# Nanobody variants against the acetolactate synthase 2 small subunit

Target, acetolactate synthase 2 small subunit from Alteromonadaceae: MNYQIDLLLADQPAVLERVLQTTRYRGFRINQLNMQPTASQLKVSMQVYGKQPINILTTQLHKLYDLASLECQAQQNSTLGRRSLAAQTLPKTA

Starting nanobody, numbered sequentially along the chain: QVQLVESGGGLVQPGGSLRLSCAASGFLIQYYETYWVRQAPGKGPEWLSHMSKYRGTTKYTDSVKGRFTISRDNAKNTLYLQMNSLKPDDTAVYYCVAESVINGGLKYWGQGTQVTVSS

Folding the sequences together gives this model.
């Protein structure tokens, strides 16, 4: 099962290494990883796959001291059945 | 594939109760900021309640505090709004909203469910 995990971390020494160590230790394979510094934070976007429930990984990532935010999407193979959420915008008032 | 689908709306008498459901698909709802918003005819949107990601800390606007309860079932990937002591002024279309803090505050909206409170 493939997942997209987005992290917002404090930009501190070894923070990326802790993310990678946690991911490896929980038995997930990283297929893609992007890291982008922002003003005072580090944005890490990674695509992972594993056979275990994703909460095994996301629960441990959530416990990282430097984590400001974590978001997770389940990525179906080729995004079959996907509908753009933009088509479900709030109707205008009145 | 990110989608939110509200259900559970309907017609109810003043003083009655309803429970709204918001089924999420394509993302794990517990990792997003979530809200209930309503819009009455001829009025702007009113942000009623917020549940924080992870811990599920809740906040309410004064007009619904004590009457409405937001909750989340992570196993069902579903957000709820329990509405008690309903008043005619609660008549509106109710939307659930999920917010991606990491991706620029992008908000995902459901289609809405109508709640009508009248005698």
């Amino acid at each position: 099962m493939n997942y997209q995990i987005d992290l917002l971390l404090a930009d501190q020494p070894a923070v990326l290494e802790r993310v990678l160590q946690t991911t490896r230790y929980r038995g997930f394979r990283i297929n893609q990883l992007n890291m982008q510094p922002t003003a005072s934070q580090l944005k890490v976007s990674m695509q992972v796959y594993g056979k275990q429930p994703i909460n095994i990984l996301t629960t441990q990532l959530h416990k990282l001291y430097d984590l400001a935010s974590l978001e997770c999407q389940a990525q179906q193979n080729s995004t079959l059945g996907r509908r753009s959420l933009a088509a479900q915008t709030l109707p205008k008032t009145a | 594939q990110v989608q939110l689908v509200e259900s559970g709306g309907g017609l109810v008498q003043p003083g009655g109760s309803l429970r709204l459901s918001c089924a999420a698909s394509g993302f794990l709802i517990q990792y997003y900021e979530t809200y209930w918003v309503r819009q009455a005819p001829g009025k702007g949107p009113e942000w009623l309640s917020h549940m924080s990601k992870y811990r599920g800390t809740t906040k309410y606007t004064d007009s619904v505090k004590g009457r409405f309860t937001i909750s989340r079932d992570n196993a069902k990937n579903t957000l709820y709004l329990q509405m008690n002591s309903l008043k005619p002024d609660d008549t509106a279309v109710y939307y659930c909203v999920a917010e991606s803090v990491i991706n620029g505050g992008l908000k995902y909206w459901g289609q809405g469910t109508q709640v009508t409170v009248s005698s």

All structures and binding outcomes here are computed predictions, and none has been measured.

## Step 1: L28P/S100N

With L28P/S100N, the predicted effect is negative. In the starting design, the first baseline, CDR1 Leu28 packs against target Cys72 and pairs with its backbone, while CDR3 Ser100 hydrogen-bonds to target Glu71. The variant has no reliable pose, and either swap could be responsible.

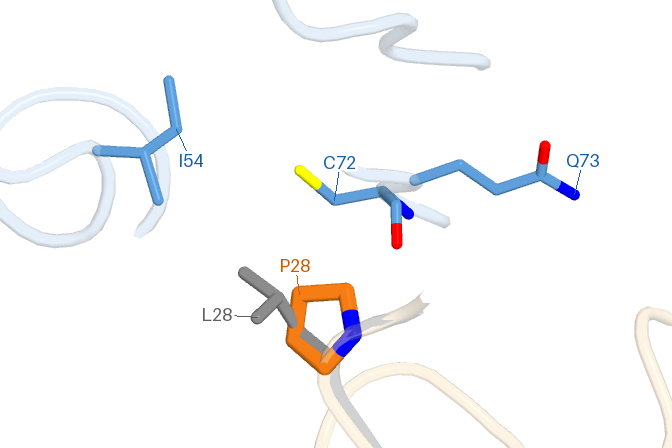
L28P overlaid on the baseline pose, with the old side chain gray, the new one orange and target Ile54, Cys72 and Gln73 blue. Dashes in these pictures mark polar contacts in a single prediction; the text counts only contacts that most of the models share.

## Step 2: L28P

L28P alone also comes out behind in the prediction, again without a dependable pose. Proline has no amide hydrogen and restricts the backbone, so it probably disrupts pairing with the target strand at Cys72.

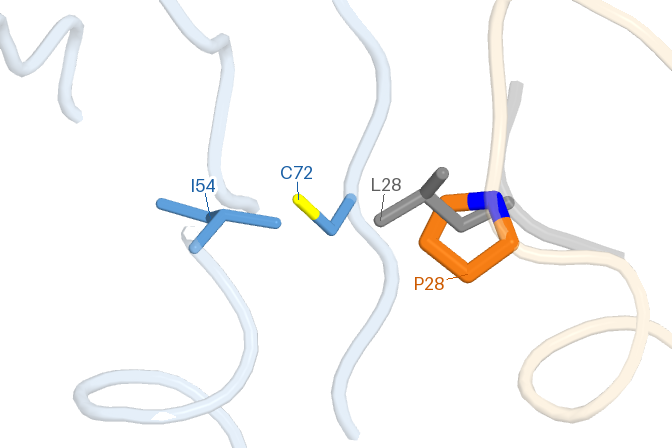
L28P beside target Ile54 and Cys72.

## Step 3: Y31I/Y32L

The Y31I/Y32L variant is expected to be a weaker binder. In CDR1, Tyr31 hydrogen-bonds to Thr58 on a target helix and packs against it and Leu70. Its neighbor Tyr32 lies against target Glu71 and Cys72, bonding to the latter's backbone. Neither aliphatic replacement has a ring or hydroxyl, and the binding geometry becomes uncertain.

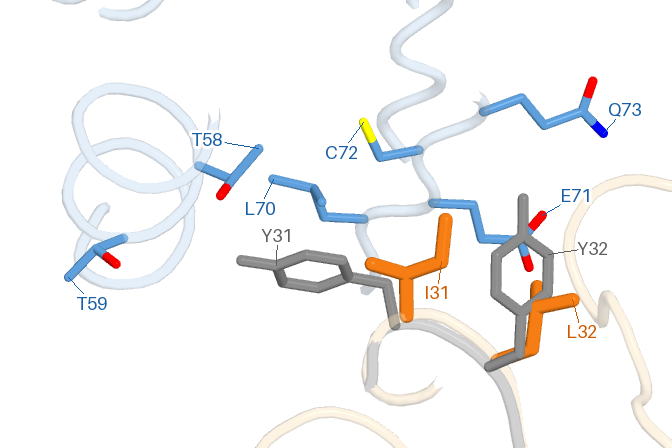
Y31I/Y32L overlaid on the baseline pose near target Thr58, Leu70, Glu71 and Cys72.

## Step 4: Y31F

Y31F leaves predicted binding essentially unchanged, and the baseline stands. Phe31 gives up the hydrogen bond to target Thr58 but still packs on Thr58 and Leu70, adding His62. In CDR2, Lys53 loses its salt bridge to target Glu71, and Tyr54 leaves target Leu70. The hydroxyl at binder position 31 appears dispensable.

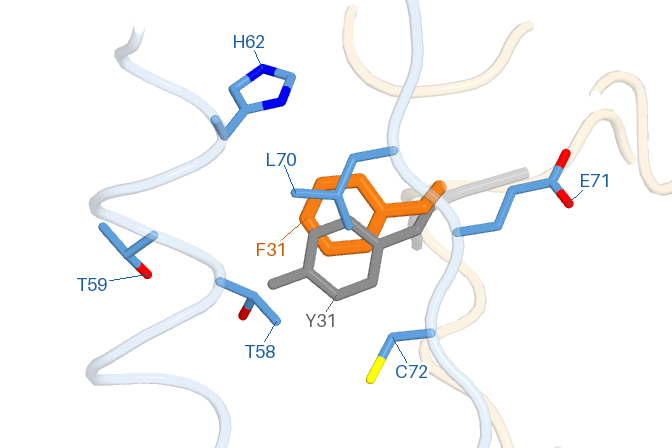
Y31F among target Thr58, His62 and Leu70.

## Step 5: Y31M/Y108M

Y31M/Y108M comes out level in the prediction and is not retained. Met31 packs against target Thr58, Leu70, Glu71 and Cys72, suggesting that a flexible hydrophobic chain can replace the ring. CDR3 position 108 trades a glancing contact with target Gln73 for one with Leu85, and binder Lys53 again loses its salt bridge.

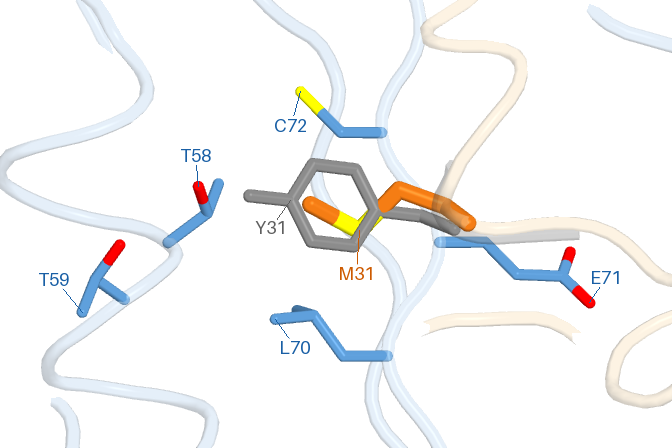
Y31M beside target Thr58, Leu70, Glu71 and Cys72.

## Step 6: Y32L

On its own, Y32L is predicted to bind more weakly. No trustworthy pose emerges, plausibly because leucine reproduces neither the ring's flat packing nor the hydrogen bond to the target Cys72 backbone. This swap could be enough to explain step 3.

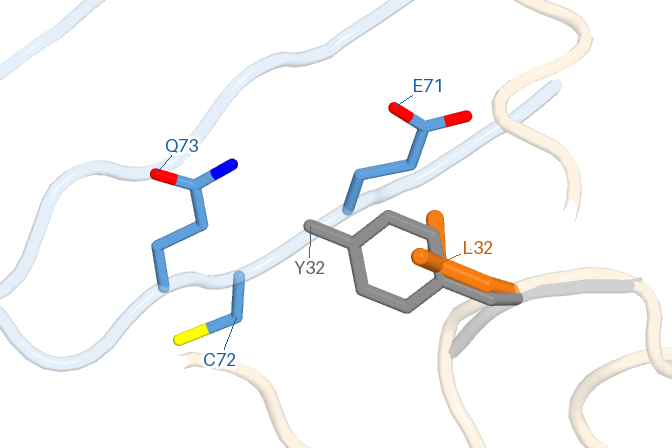
Y32L overlaid on the baseline pose near target Glu71, Cys72 and Gln73.

## Step 7: G26E

The predicted effect of G26E is strongly positive, making it the new baseline. CDR1 Gly26 only grazes target Gln73 and Ala74, whereas Glu26 forms a main-chain hydrogen bond with Ala74. The pose shifts, bringing binder Leu28 against target Tyr3 and binder Tyr31 against target Glu71 and Cys72. Since the new bond does not use the carboxylate, the benefit may come from steadying a flexible loop along the target strand.

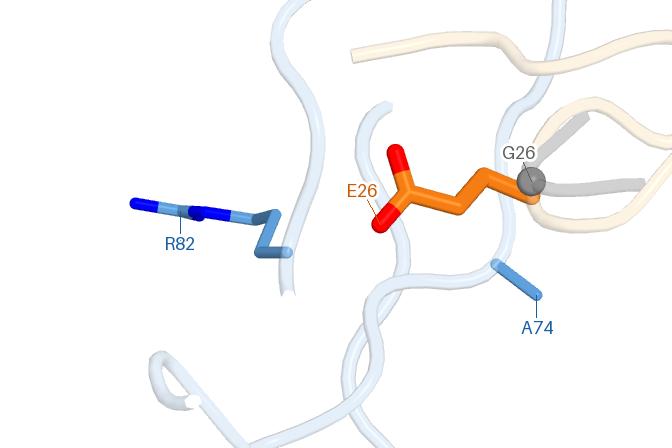
G26E near target Ala74 and Arg82.

## Step 8: L28Y/I102D

L28Y/I102D falls far behind in the prediction, with no credible pose. Baseline CDR3 Ile102 packs across target Asp6, Leu7, Leu8, Lys43 and Ser69 through Glu71. Aspartate would place a negative charge between two acidic residues and beside leucines. Tyr28 might also crowd target Tyr3 and Cys72, and the two effects cannot be separated.

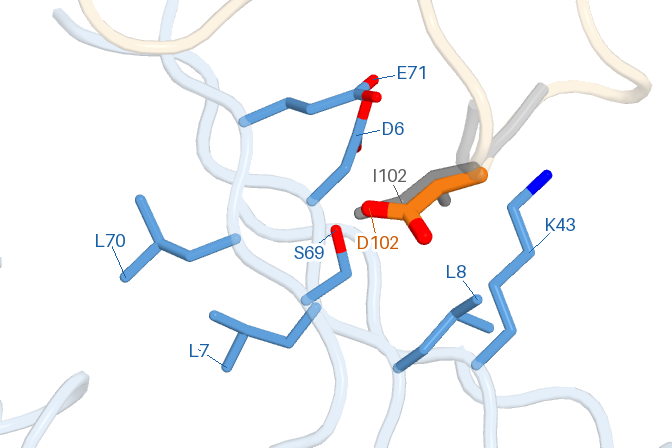
I102D overlaid on the baseline pose near target Asp6, Leu8, Lys43 and Glu71.

## Step 9: Y54L/S100T

Y54L/S100T is expected to be a much weaker binder, and its placement is unresolved. The swaps remove the CDR2 ring resting on target His62 and add a methyl group where binder Ser100 bonds to target Glu71. Lost packing, crowding or both could account for this.

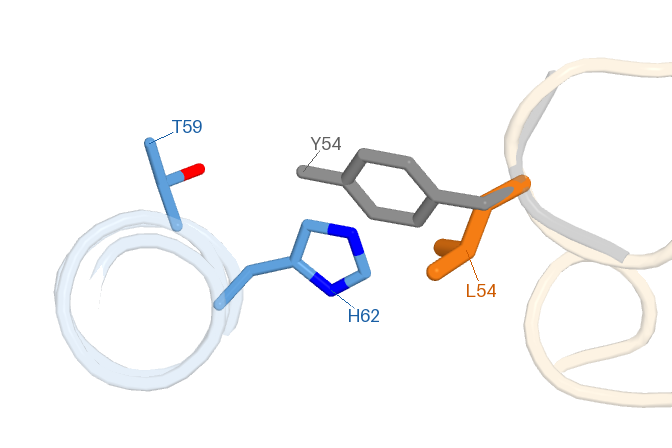
Y54L overlaid on the baseline pose near target Thr59 and His62.

## Step 10: Y108I

For Y108I, the predicted effect is negative. Ile108 packs against target Leu85, which Tyr108 only brushes, and framework Tyr95 gains contact with target Pro91. These added contacts do not explain the decline.

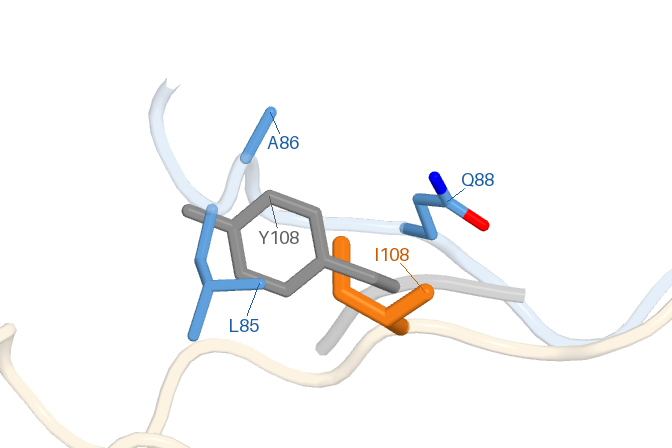
Y108I beside target Leu85, Ala86 and Gln88.

## Step 11: F27L/Y31W

F27L/Y31W comes out ahead in the prediction and becomes the baseline. CDR1 Leu27 keeps the phenylalanine's contact with target Gln73. Trp31 loses the hydrogen bond to target Thr58 and the Cys72 contact, but spans Thr58, His62, Leu70 and Glu71. As the pose shifts, binder Lys53 gains a hydrogen bond to the target Leu70 backbone. The broad indole may suit this junction of helix and strand, although neither swap is tested alone.

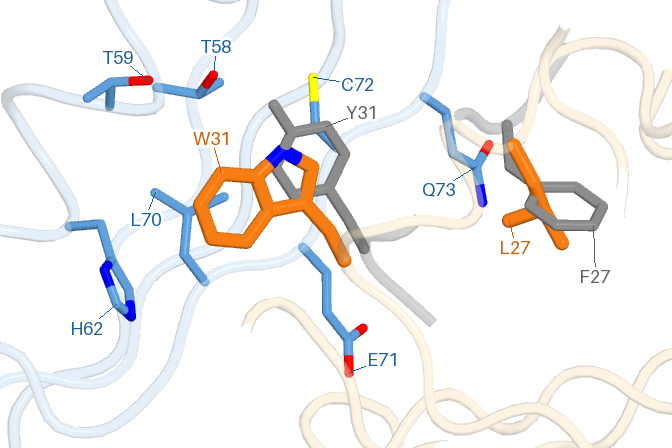
F27L/Y31W near target Thr58, His62, Leu70 and Gln73.

## Step 12: W31V/S100H

The W31V/S100H variant is predicted to bind far more weakly and cannot be placed reliably. Valine is probably too short to span target Thr58, His62 and Leu70, while histidine may be too bulky to replace serine beside target Glu71. Their individual contributions are unknown.

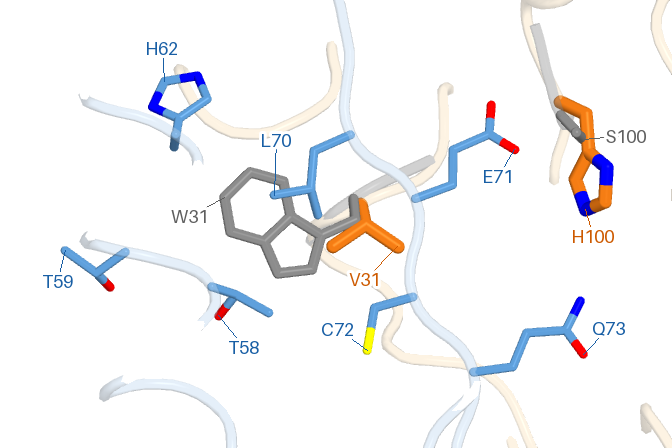
W31V/S100H overlaid on the baseline pose near target Thr58, His62, Leu70 and Glu71.

## Step 13: E26G/W31Y

Restoring two starting residues with E26G/W31Y has a negative predicted effect. The pose shifts, Tyr31 regains its bond to target Thr58 but leaves His62, and binder Lys53 loses its bond to target Leu70. Gly26 no longer packs against target Ala74 yet keeps the backbone hydrogen bond, so that bond does not require glutamate.

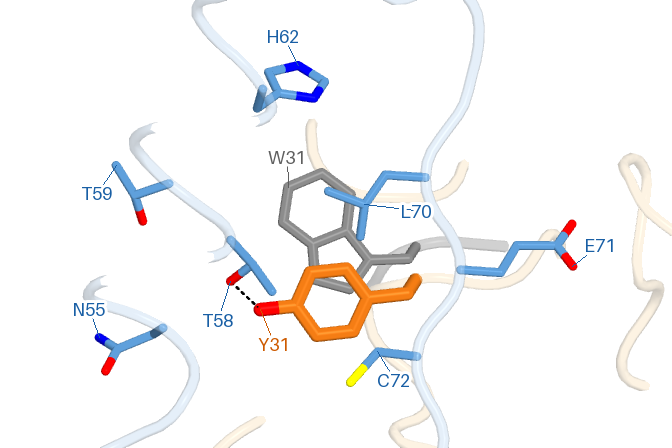
W31Y among target Thr58, His62, Leu70 and Cys72.

## Step 14: S100N

S100N alone is expected to be a far weaker binder, with no convincing pose. Asparagine can donate hydrogen bonds, but may not match serine's short reach to target Glu71. Threonine and histidine also appear here only in disfavored variants, consistent with a tight space.

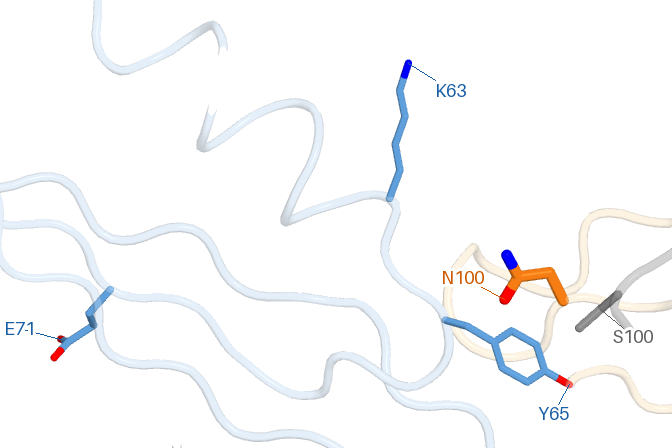
S100N with target Lys63, Tyr65 and Glu71.

## Step 15: Y32T/I102L

Y32T/I102L lands well behind the baseline in the prediction, a large drop that leaves the pose undetermined. Threonine probably cannot reach the target Cys72 backbone as Tyr32 does. Leucine changes the branching of the side chain over target Leu7 and Leu8, but position 32 is already sensitive, so Leu102 cannot be judged separately.

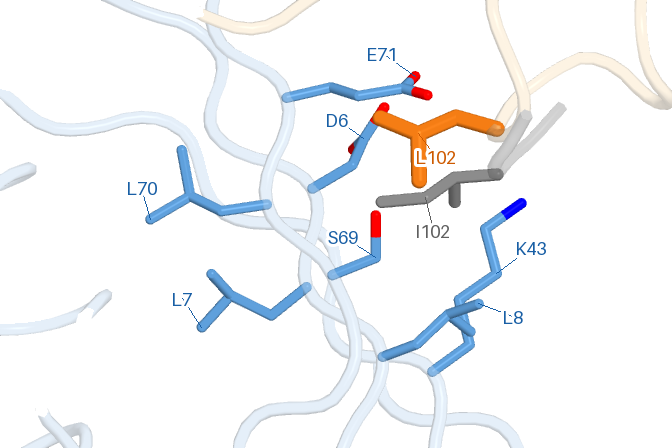
I102L overlaid on the baseline pose near target Asp6, Leu7, Leu8 and Glu71.

## Step 16: I102W/Y108I

I102W/Y108I is predicted to bind more tightly and is adopted. Trp102 keeps the packing on target Asp6, Leu7, Leu8 and Lys43, adds Ser45, and no longer packs on Ser69 through Glu71. It hydrogen-bonds to the target Leu7 backbone, while its own backbone bonds to Lys43 as well as Glu71. Binder Asn103 loses its bonds to target Asp6 and Lys43, and Ile108 exchanges the tyrosine's hydrogen bond to target Gln73 for packing on Leu85.

Y108I alone is unfavorable in step 10, which points to the indole, with its broad face and hydrogen-bond donor, as the likelier source of the gain. The baseline differs, however, so this remains an inference.

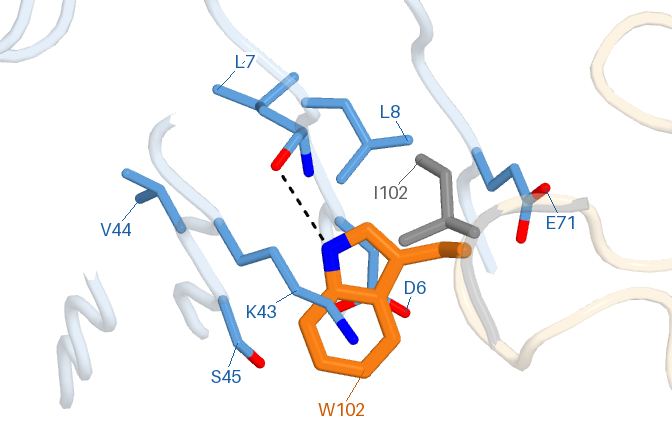
I102W among target Asp6, Leu7, Leu8, Lys43 and Ser45.

## Final design

The best design carries G26E/F27L/Y31W/I102W/Y108I. It has a confidently modelled interface and is predicted to bind far more tightly than the starting nanobody.

Final sequence: QVQLVESGGGLVQPGGSLRLSCAASELLIQWYETYWVRQAPGKGPEWLSHMSKYRGTTKYTDSVKGRFTISRDNAKNTLYLQMNSLKPDDTAVYYCVAESVWNGGLKIWGQGTQVTVSS

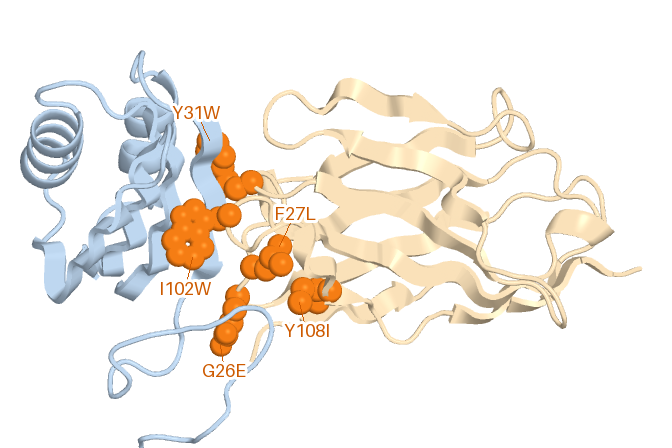
The final complex, with the target pale blue, the binder pale orange and side chains that differ from the start as orange spheres.

## What the predictions favor

The predictions favor a binder that follows the target strand from Ser69 to Ala74. Binder Glu26 and Leu28 pair with the backbone of target Ala74 and Cys72, and Tyr32 supplies both packing and a hydrogen bond at Cys72. Target Glu71 is a polar anchor, met by the binder's small Ser100 hydroxyl, the Lys53 charge and the backbone of residues 101 and 102.

Large hydrophobic side chains suit the flanking surfaces. Tryptophan features in the best design at binder position 31, against target Thr58, His62 and Leu70, and at 102, over target Asp6 through Leu8, Lys43 and Ser45. Binder Tyr54 covers target His62, while extra packing on target Leu85 is not sufficient by itself.

Single swaps argue against glycine at binder position 26, proline at 28, leucine at 32 and asparagine at 100. Short branched residues at 31, loss of the ring at 54 and an acid at 102 also look unfavorable, though only on the evidence of paired swaps.